# Substitutions in a nanobody directed at a Marivirga rhodanese-like protein

A loop histidine, whose ring can both stack and form hydrogen bonds, is the most distinctive residue of the site considered here on a rhodanese-like domain-containing protein from Marivirga. The binder is a nanobody (VHH).

Target sequence: MPNYKNLTIQEFDQGIKENPEAIILDVRTPSEFASGHLEHAVNAPNISEAISSLDPEKEYFVHCRVGGRSAVTAQYLSMKGFKNINNLNDSIDNTSLKLHKSSVKVA

Starting nanobody: QVQLVESGGGLVRTGGSLRLSCAASGSTFSSYMFKWYRQAPGLQREWIATILSPLLISYASSVEGRFTGSRENEETVYLYLNNLEPEDTAVYYCEVFVFSTRESYWGQGTQVTVSS

Here is the predicted structure of the unmutated complex.
């Protein structure tokens, strides 16, 4: 049976802070990611194409905008034998962590 | 302590291609995540790509479709720059993030100059 955890934003943010090996998967679109994402997050809108290159023993924190897309991803990873999957069941907009943006400013 | 060496920059004509490389070295038993950035004159540093694994690579919208990242092994990544335009002229930087320490290391950058 798939086994992943659904986290509140407080649990999600705290889990990332406490685990130096945490891998953050942002399964939103590339557009959404570019407009602001968690520091050190990796955009993974199509996880099935990348899964063979991922270590199933690592701890993963998965989010989208509000938790729907990321729950699907978390279930998929759990079914593929990934042992430590955490889904954000909340809006990423509520994060207390720093957001990183891809932007260019004129000096 | 991790050290980075970027290379592969140079002068190319509009429409040309380059391959940048980034090699990390040092005593560590941790996994690495690599990122590419660039900084054009008078602008802030712009994120371009993140490389977690050979198959999990993400791109900024400004370069998607023209630039391709790759990861050859635990310590080495590339950035293939295709269809270059003068606006791609910048110093290109590699960052390595070391998961076990949560520290980032940066290279000194490699200059890419695209002439018309």
């Amino acid at each position: 049976m798939p086994n992943y955890k659904n986290l509140t934003i407080q649990e999600f943010d705290q889990g990332i802070k406490e685990n130096p090996e945490a891998i953050i998967l942002d399964v939103r679109t590339p557009s959404e990611f570019a407009s602001g994402h968690l520091e050190h997050a990796v955009n993974a809108p199509n996880i099935s194409e990348a899964i063979s290159s991922l270590d199933p023993e690592k701890e993963y924190f998965v989010h989208c905008r509000v938790g729907g897309r990321s729950a699907v991803t978390a279930q998929y990873l759990s079914m593929k034998g990934f042992k430590n999957i955490n889904n954000l069941n909340d809006s990423i907009d509520n994060t207390s962590l720093k957001l990183h943006k891809s932007s260019v400013k004129v000096a | 302590q991790v050290q980075l060496v970027e290379s592969g920059g140079g002068l190319v004509r509009t429409g040309g291609s380059l391959r940048l490389s980034c090699a990390a070295s040092g005593s560590t038993f941790s996994s690495y995540m690599f990122k590419w950035y660039r900084q054009a004159p008078g602008l802030q540093r712009e994120w371009i790509a993140t490389i977690l694994s050979p198959l999990l690579i993400s791109y900024a919208s400004s370069v998607e479709g023209r630039f391709t990242g790759s990861r050859e092994n635990e310590e080495t990544v590339y950035l293939y720059l295709n269809n270059l335009e003068p606006e791609d002229t910048a110093v290109y930087y590699c960052e390595v993030f070391v998961f076990s320490t949560r520290e980032s290391y940066w290279g000194q950058g490699t200059q890419v100059t695209v002439s018309s």

All structures and outcomes come from computational prediction, not from an assay. Residues are numbered sequentially along each chain, not by an antibody scheme. Each round modifies the incumbent, the best design so far, and its substitutions are discarded unless stated otherwise.

## Round 1: Leu55His and Glu95Lys

The variant with histidine in place of Leu55 and lysine in place of Glu95 is predicted to perform worse than the starting design. CDR2 gains a polar ring and a CDR3 charge is reversed, but neither design docks reliably, so contacts cannot explain the decline.

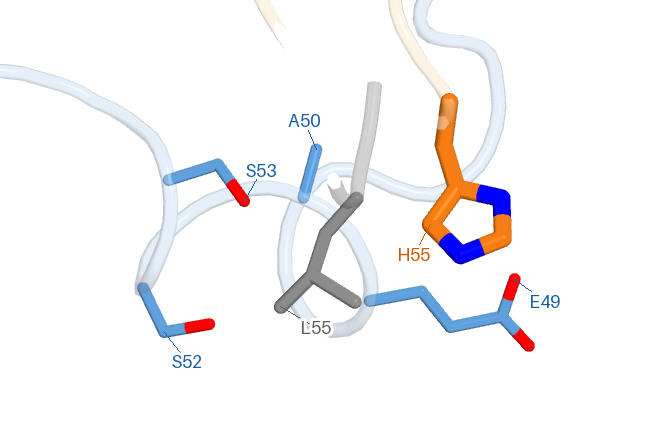
Histidine in place of Leu55, with the old side chain gray, the new one orange, and target Glu49, Ala50, Ser52 and Ser53 blue. The close-ups each come from a single predicted structure, whose polar contacts are dashed; only those that persist from model to model count as bonds in the text.

## Round 2: Ser31Val, Ser53Arg and Leu56Phe

With valine in place of Ser31, arginine in place of binder Ser53 and phenylalanine in place of Leu56, predicted binding is weaker than the incumbent's. These larger side chains in CDR1 and CDR2 leave the binding mode undefined, with no contacts to interpret.

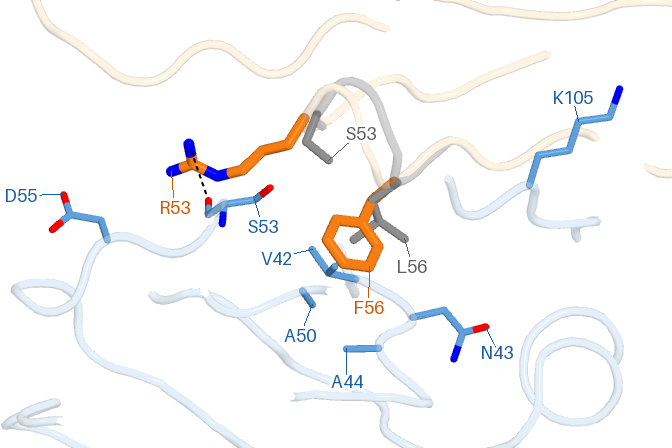
Phenylalanine in place of Leu56 and arginine in place of binder Ser53, with target Val42, Ala50 and Asp55, the old binder overlaid on the new pose.

## Round 3: Phe97Met and Ser100Pro

The binder with methionine in place of Phe97 and proline in place of Ser100 is expected to underperform the incumbent. CDR3 loses an aromatic ring and some backbone freedom, but without a dependable complex the cause remains open.

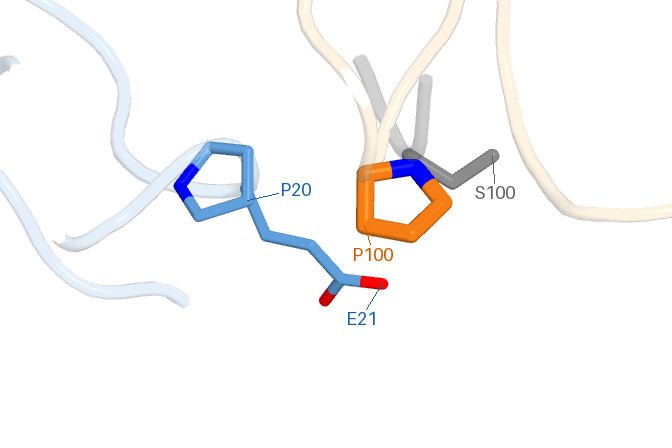
Proline in place of Ser100, with target Pro20 and Glu21.

## Round 4: Leu52Phe, Pro54Thr and Leu55Arg

Modelled binding with phenylalanine in place of Leu52, threonine in place of Pro54 and arginine in place of Leu55 far surpasses that of the incumbent. All three CDR2 substitutions are carried forward.

A defined complex now emerges. Phe52 rests against target Val42, Arg55 grazes the target helix at Glu49, Ser52 and Ser53, and Thr54 has no consistent partner. The broad phenyl ring may cover the nonpolar surface around the valine better than leucine can, although this round does not separate the three changes.

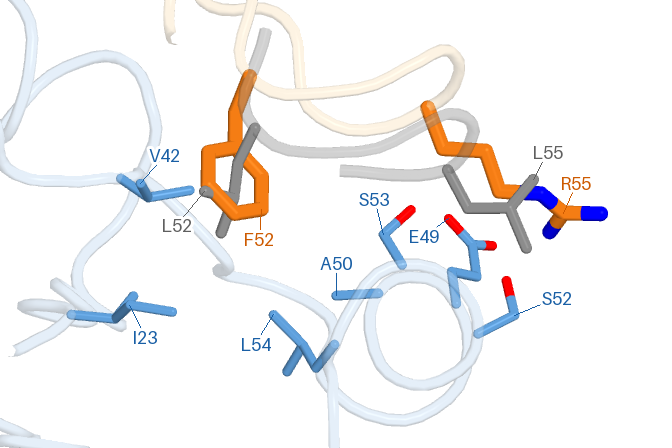
Phenylalanine in place of Leu52 and arginine in place of Leu55, with target Ile23, Val42, Glu49 and Ser53.

## Round 5: Phe52Leu and Arg55Leu

Leucine in place of both Phe52 and Arg55 is predicted to impair binding severely. The arrangement that brings these positions to target Val42 and the helix is no longer resolved. This variant differs from the start only by Thr54, so threonine alone appears insufficient, and the earlier gain needs Phe52, Arg55 or both.

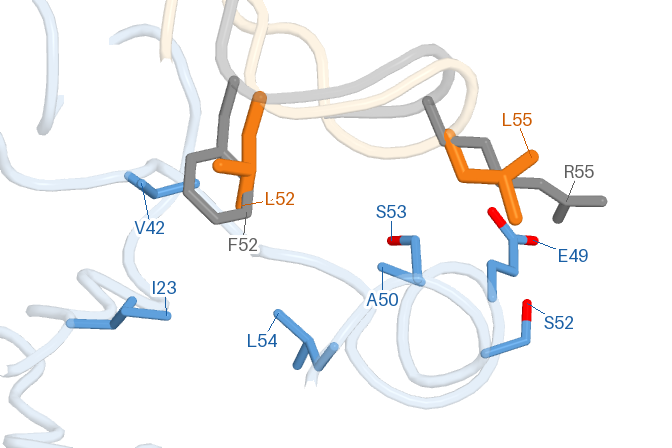
Leucine in place of Phe52 and Arg55, with target Val42, Glu49, Ser52 and Ser53.

## Round 6: Leu56Phe and Tyr59Asn

With phenylalanine in place of Leu56 and asparagine in place of Tyr59, computed affinity declines sharply. In the incumbent's CDR2, Leu56 nestles among target Val42, Ala50 and Ser53, while Tyr59 only skims target Ala34. The variant cannot be placed reliably. A rigid ring may fit poorly in the leucine's space, though losing the tyrosine could also matter.

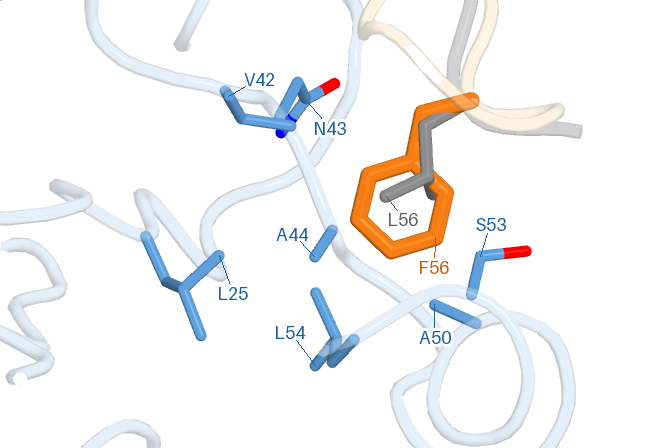
Phenylalanine in place of Leu56, with target Val42, Ala44, Ala50 and Ser53.

## Round 7: Thr50Gln and Phe52Asn

The variant with glutamine in place of Thr50 and asparagine in place of Phe52 is predicted to perform far worse than the incumbent. Thr50 lies at the edge of target Ala41 and Phe52 covers target Val42, whereas the variant has no settled orientation. A small polar amide is plausibly a poor partner for valine, and the longer glutamine may add crowding.

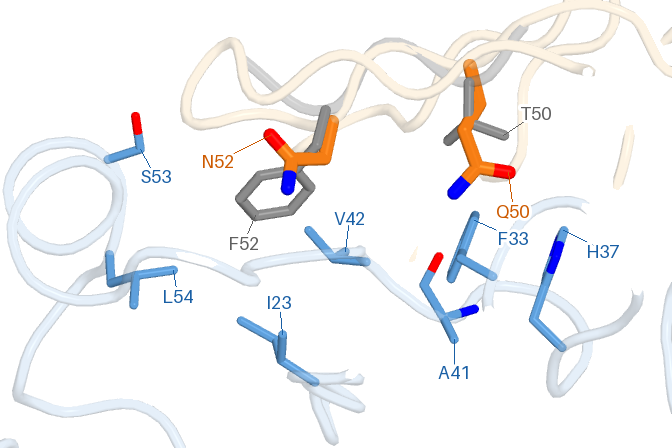
Asparagine in place of Phe52 and glutamine in place of Thr50, overlaid on the earlier pose, with target Phe33, Ala41 and Val42.

## Round 8: Met33Leu and Phe99Tyr

With leucine in place of Met33 and tyrosine in place of Phe99, predicted binding is stronger than the incumbent's. Both substitutions are kept.

In CDR1, Leu33 lies against target His40, as methionine does. In CDR3, Tyr99 preserves the ring's contact with target Ile23 and also reaches target Ala22. Its hydroxyl may suit the border between a nonpolar strand residue and a more polar loop, while leucine offers the histidine a less flexible surface. Either could account for the gain.

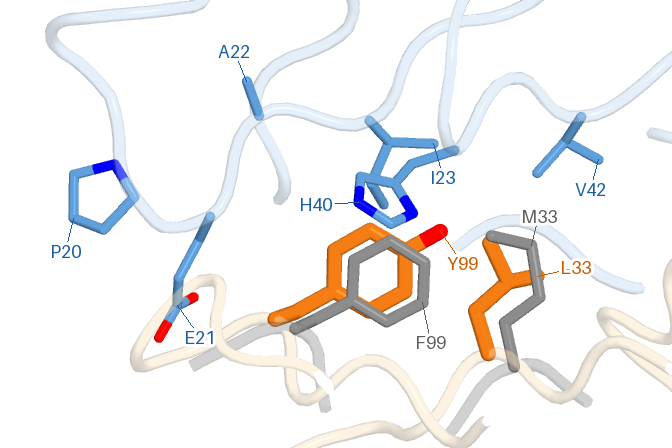
Tyrosine in place of Phe99 and leucine in place of Met33, with target Ala22, Ile23 and His40.

## Round 9: Phe52Leu and Arg55Pro

The binder with leucine in place of Phe52 and proline in place of Arg55 is expected to underperform the incumbent by a wide margin. Phe52 by now spans target Val42, Ser53 and Leu54. Leu52 meets target Ile23 instead, and Pro55 gives up the arginine's light touch on the helix.

The nanobody shifts, and target His40 loses its packing with Leu33 and its hydrogen bond with Lys35. New hydrogen bonds to target Lys58 and the Pro20 backbone apparently do not compensate.

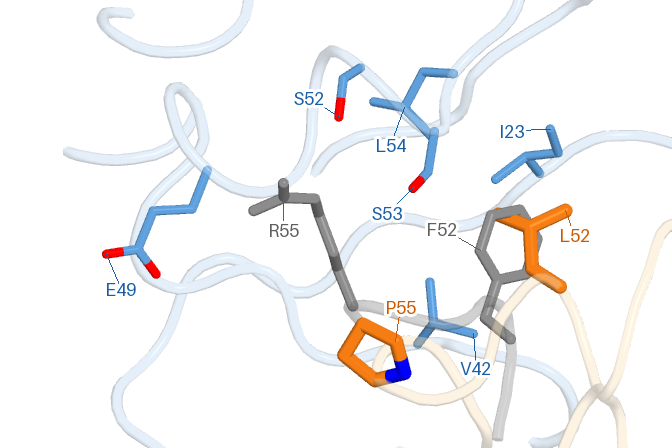
Leucine in place of Phe52 and proline in place of Arg55, with target Ile23, Val42, Ser53 and Leu54.

## Round 10: Thr50Arg, Tyr59Asn and Phe97Tyr

Modelled binding with arginine in place of Thr50, asparagine in place of Tyr59 and tyrosine in place of Phe97 trails far behind the incumbent's. Where threonine merely brushes target Ala41, Arg50 hydrogen-bonds to its backbone and leans on target Phe33. Asn59 loses the marginal contact with target Ala34, and Tyr97 stays against target His40.

The pose moves, however, parting binder Trp47 from target Phe33 and His37, and binder Tyr37 from target His100. The long arginine may win its contacts at the expense of this aromatic packing.

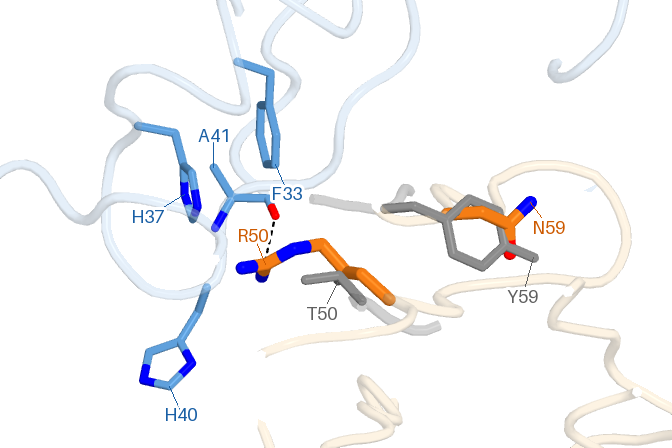
Arginine in place of Thr50 and asparagine in place of Tyr59, with target Phe33, His37, His40 and Ala41.

## Round 11: Leu56Thr and Glu95Val

Threonine in place of Leu56, together with valine in place of Glu95, is predicted to impair binding greatly. Valine removes a negative charge close to target Glu39, which should ease repulsion, yet no reliable complex results. The shorter, polar threonine may fail to fill the leucine's space between target Val42, Ala50 and Ser53, although a cost from valine cannot be excluded.

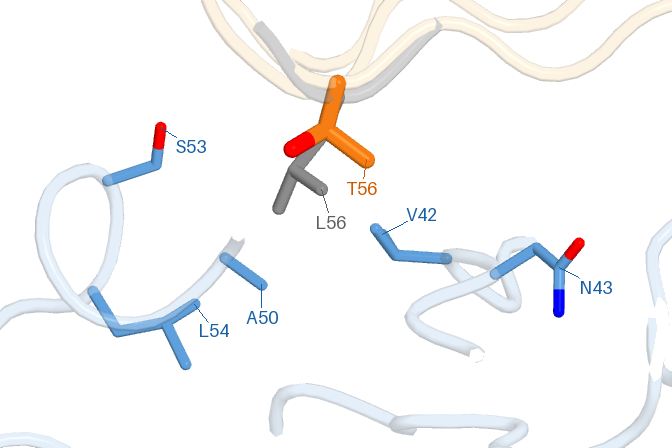
Threonine in place of Leu56, overlaid on the earlier pose, with target Val42, Ala50 and Ser53.

## Round 12: Tyr32Lys, Phe52Leu and Ser100Arg

With lysine in place of Tyr32, leucine in place of Phe52 and arginine in place of Ser100, computed affinity falls steeply. CDR1 position 32 has no steady partner before or after. Arg100 turns the serine's faint contact with target Glu21 into a salt bridge.

Leu52, however, retains target Val42 without reaching Ser53 or Leu54, and binder Arg102 loses its hydrogen bond to the target Ala22 backbone. These losses may outweigh the new charge pair.

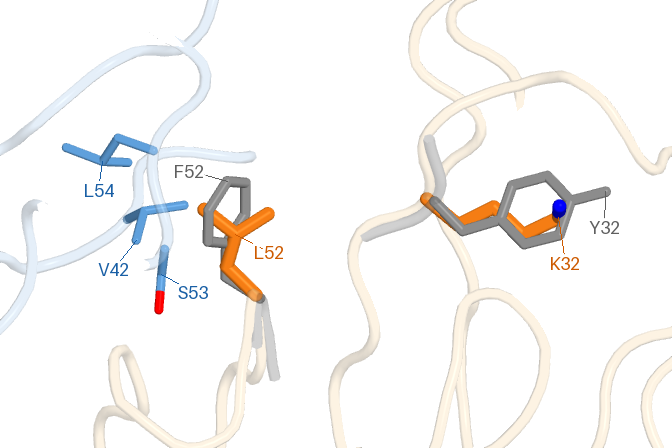
Leucine in place of Phe52 and lysine in place of Tyr32, with target Val42, Ser53 and Leu54.

## Round 13: Phe52Tyr and Tyr99Gln

The variant with tyrosine in place of Phe52 and glutamine in place of Tyr99 is predicted to perform far worse than the incumbent. Tyr52 keeps target Val42 and Ser53 but trades Leu54 for Ile23. Gln99 only skirts target Pro20 through Ile23, and binder Arg102 loses its hydrogen bonds to the target backbone at Pro20 and Ala22. A ring at position 99 may brace CDR3 against this loop, though the added hydroxyl at position 52 could also be costly.

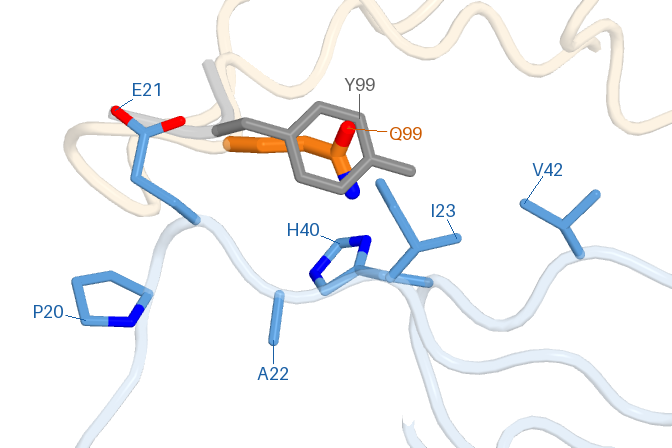
Glutamine in place of Tyr99, with target Pro20, Glu21, Ala22 and Ile23.

## Round 14: Phe52His, Phe97Asn and Tyr99Met

With histidine in place of Phe52, asparagine in place of Phe97 and methionine in place of Tyr99, predicted binding is much weaker than the incumbent's. The rings that cover target Val42, His40 and Ile23, respectively, give way to more polar or flexible groups, and the docking becomes uncertain. Lost nonpolar packing is a likely cause, but it cannot be assigned to one position.

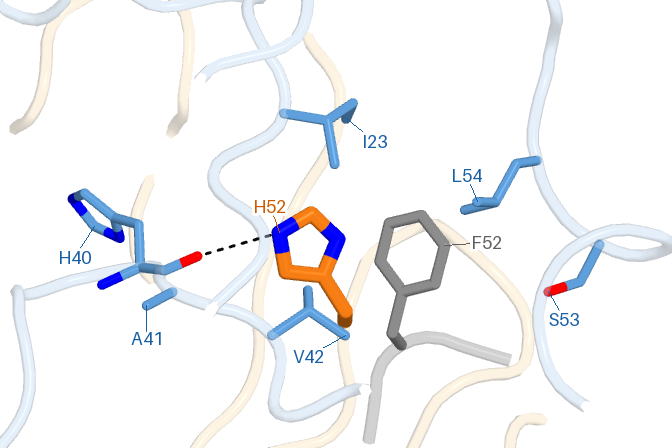
Histidine in place of Phe52, with target Ile23, His40, Val42 and Leu54.

## Round 15: Leu56Phe and Phe97Leu

The binder with phenylalanine in place of Leu56 and leucine in place of Phe97 is expected to fall far short of the incumbent. The exchange preserves overall composition, yet yields no dependable complex. Shape therefore seems to matter beyond hydrophobicity, with a branched chain suiting the space by target Val42 and Ala50, a flat ring suiting target His40, or both.

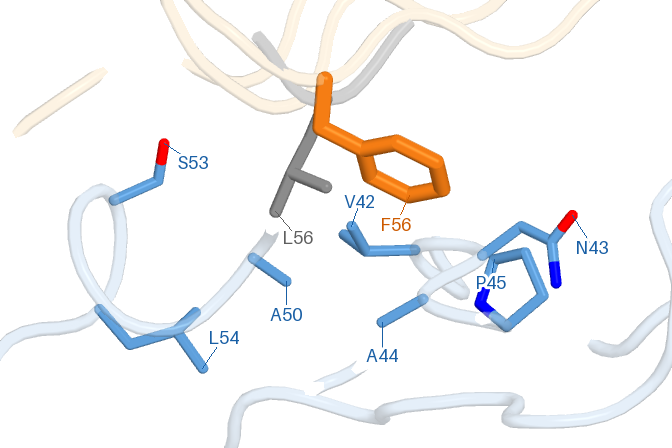
Phenylalanine in place of Leu56, overlaid on the earlier pose, with target Val42, Ala44, Ala50 and Leu54.

## Round 16: Leu56Phe, Ser100Asn and Arg102Tyr

Modelled binding with phenylalanine in place of Leu56, asparagine in place of Ser100 and tyrosine in place of Arg102 lags far behind the incumbent's. Ser100 is peripheral, but Arg102 in CDR3 lies along target Pro20 and hydrogen-bonds to the target backbone at Asn19, Pro20 and Ala22, a network that a tyrosine hydroxyl is unlikely to reproduce. The binding mode is undefined, as in every earlier variant with Phe56, so that ring may also be responsible.

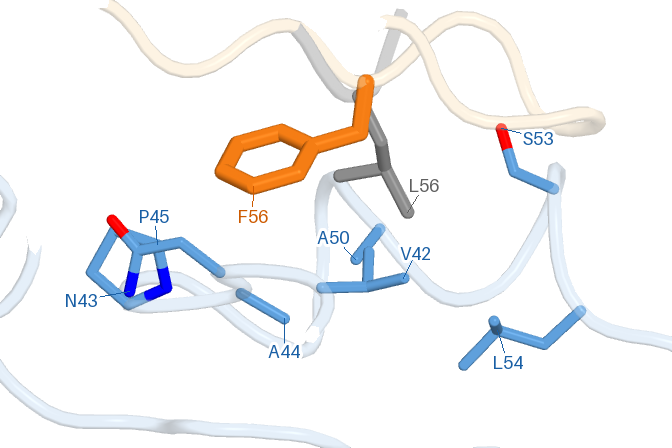
Phenylalanine in place of Leu56, overlaid on the earlier pose, with target Val42, Pro45, Ala50 and Ser53.

## Round 17: Phe52Leu and Arg55Leu

Leucine in place of both Phe52 and Arg55, now alongside Leu33 and Tyr99, is predicted to impair binding severely. Unlike in round 5, a complex is resolved, though displaced. Leu52 meets target Ile23 and Val42 but not Ser53 or Leu54, and Leu55 settles on target Ala50 and Ser53. Binder Tyr37 and Trp47 lose target His100 and His37, respectively, suggesting that closer packing on the helix does not repay a poorer fit elsewhere.

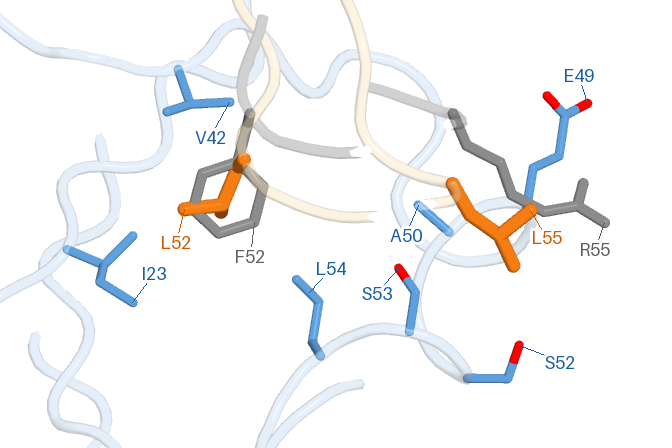
Leucine in place of Phe52 and Arg55, with target Ile23, Val42, Ala50 and Ser53.

## Round 18: Ser58Gly and Ser100Arg

With glycine in place of Ser58 and arginine in place of Ser100, computed affinity improves. Both substitutions are carried forward.

Local contacts explain little. In CDR2, Gly58 only grazes target Phe33 and Asn43, whereas serine sits against that phenylalanine. Arg100, like the serine it replaces, just reaches target Pro20 and Glu21, without the salt bridge of round 12.

Farther away, framework Arg45 gains a main-chain hydrogen bond with target Val104 and contact with Val106, and binder Trp47 reaches target His100, while some packing against target Ser53 and Ser103 is lost. Removing the side chain at position 58 may let the framework settle closer, but neither substitution is tested alone.

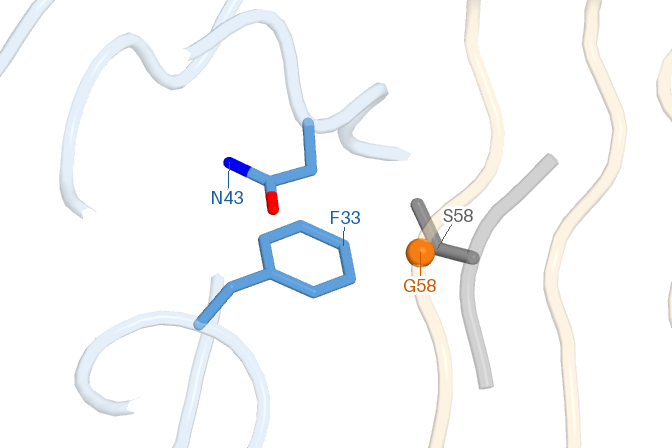
Glycine in place of Ser58, with target Phe33 and Asn43.

## Round 19: Ser31Arg and Phe52Leu

The variant with arginine in place of Ser31 and leucine in place of Phe52 is predicted to perform far worse than the incumbent. Arg31 exchanges a slight contact with target Lys58 for a salt bridge to target Asp55. Leu52 keeps target Ile23 and Val42 but loses Leu54. The nanobody shifts, separating Leu33 from target His40 and Arg45 from target Val104 and Val106. As in round 12, a new salt bridge seems unable to make up for the missing ring.

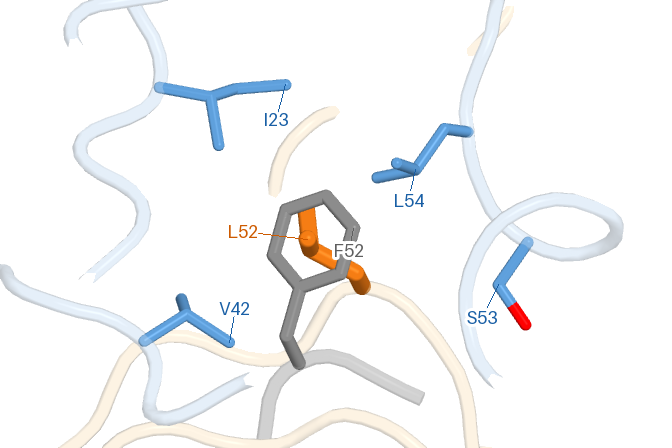
Leucine in place of Phe52, with target Ile23, Val42, Ser53 and Leu54.

## The resulting design

The best design is that of round 18, which is predicted to bind far better than the start and has a confidently modelled interface. It carries Leu33, Phe52, Thr54, Arg55, Gly58, Tyr99 and Arg100.

Final sequence: QVQLVESGGGLVRTGGSLRLSCAASGSTFSSYLFKWYRQAPGLQREWIATIFSTRLIGYASSVEGRFTGSRENEETVYLYLNNLEPEDTAVYYCEVFVYRTRESYWGQGTQVTVSS

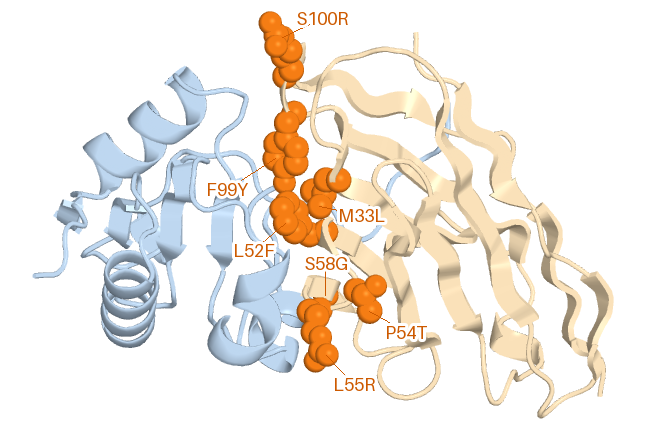
The whole final complex, with the target pale blue, the binder pale orange and side chains that differ from the start as orange spheres.

## What this target wants from a binder

The predictions favor a nonpolar core in CDR2, with phenylalanine at position 52 over target Ile23, Val42 and Leu54, and leucine at position 56 among target Val42, Ala44, Ala50 and Leu54. At its rim, Arg55 rests on target Ala50, and binder Ser53 hydrogen-bonds to target Ser53.

Around target His40, they favor an aliphatic Leu33, an aromatic Phe97 and a hydrogen-bonding Lys35. The target stretch from Pro20 to Ile23 suits a ring at position 99 and an arginine at position 102 that can bond to its backbone. The framework also contributes: Trp47 lies against target Phe33, His37 and His100, and the main chains of Trp47 and Arg45 pair with target Ser102 and Val104, respectively.

The predictions disfavor every tested replacement of Phe52, Leu56 or Phe97, even conservative ones, although each comes with other substitutions and the case rests on repetition. They likewise disfavor variants that lose the ring at position 99, lengthen the side chain at position 50, or gain a peripheral salt bridge while giving up core packing.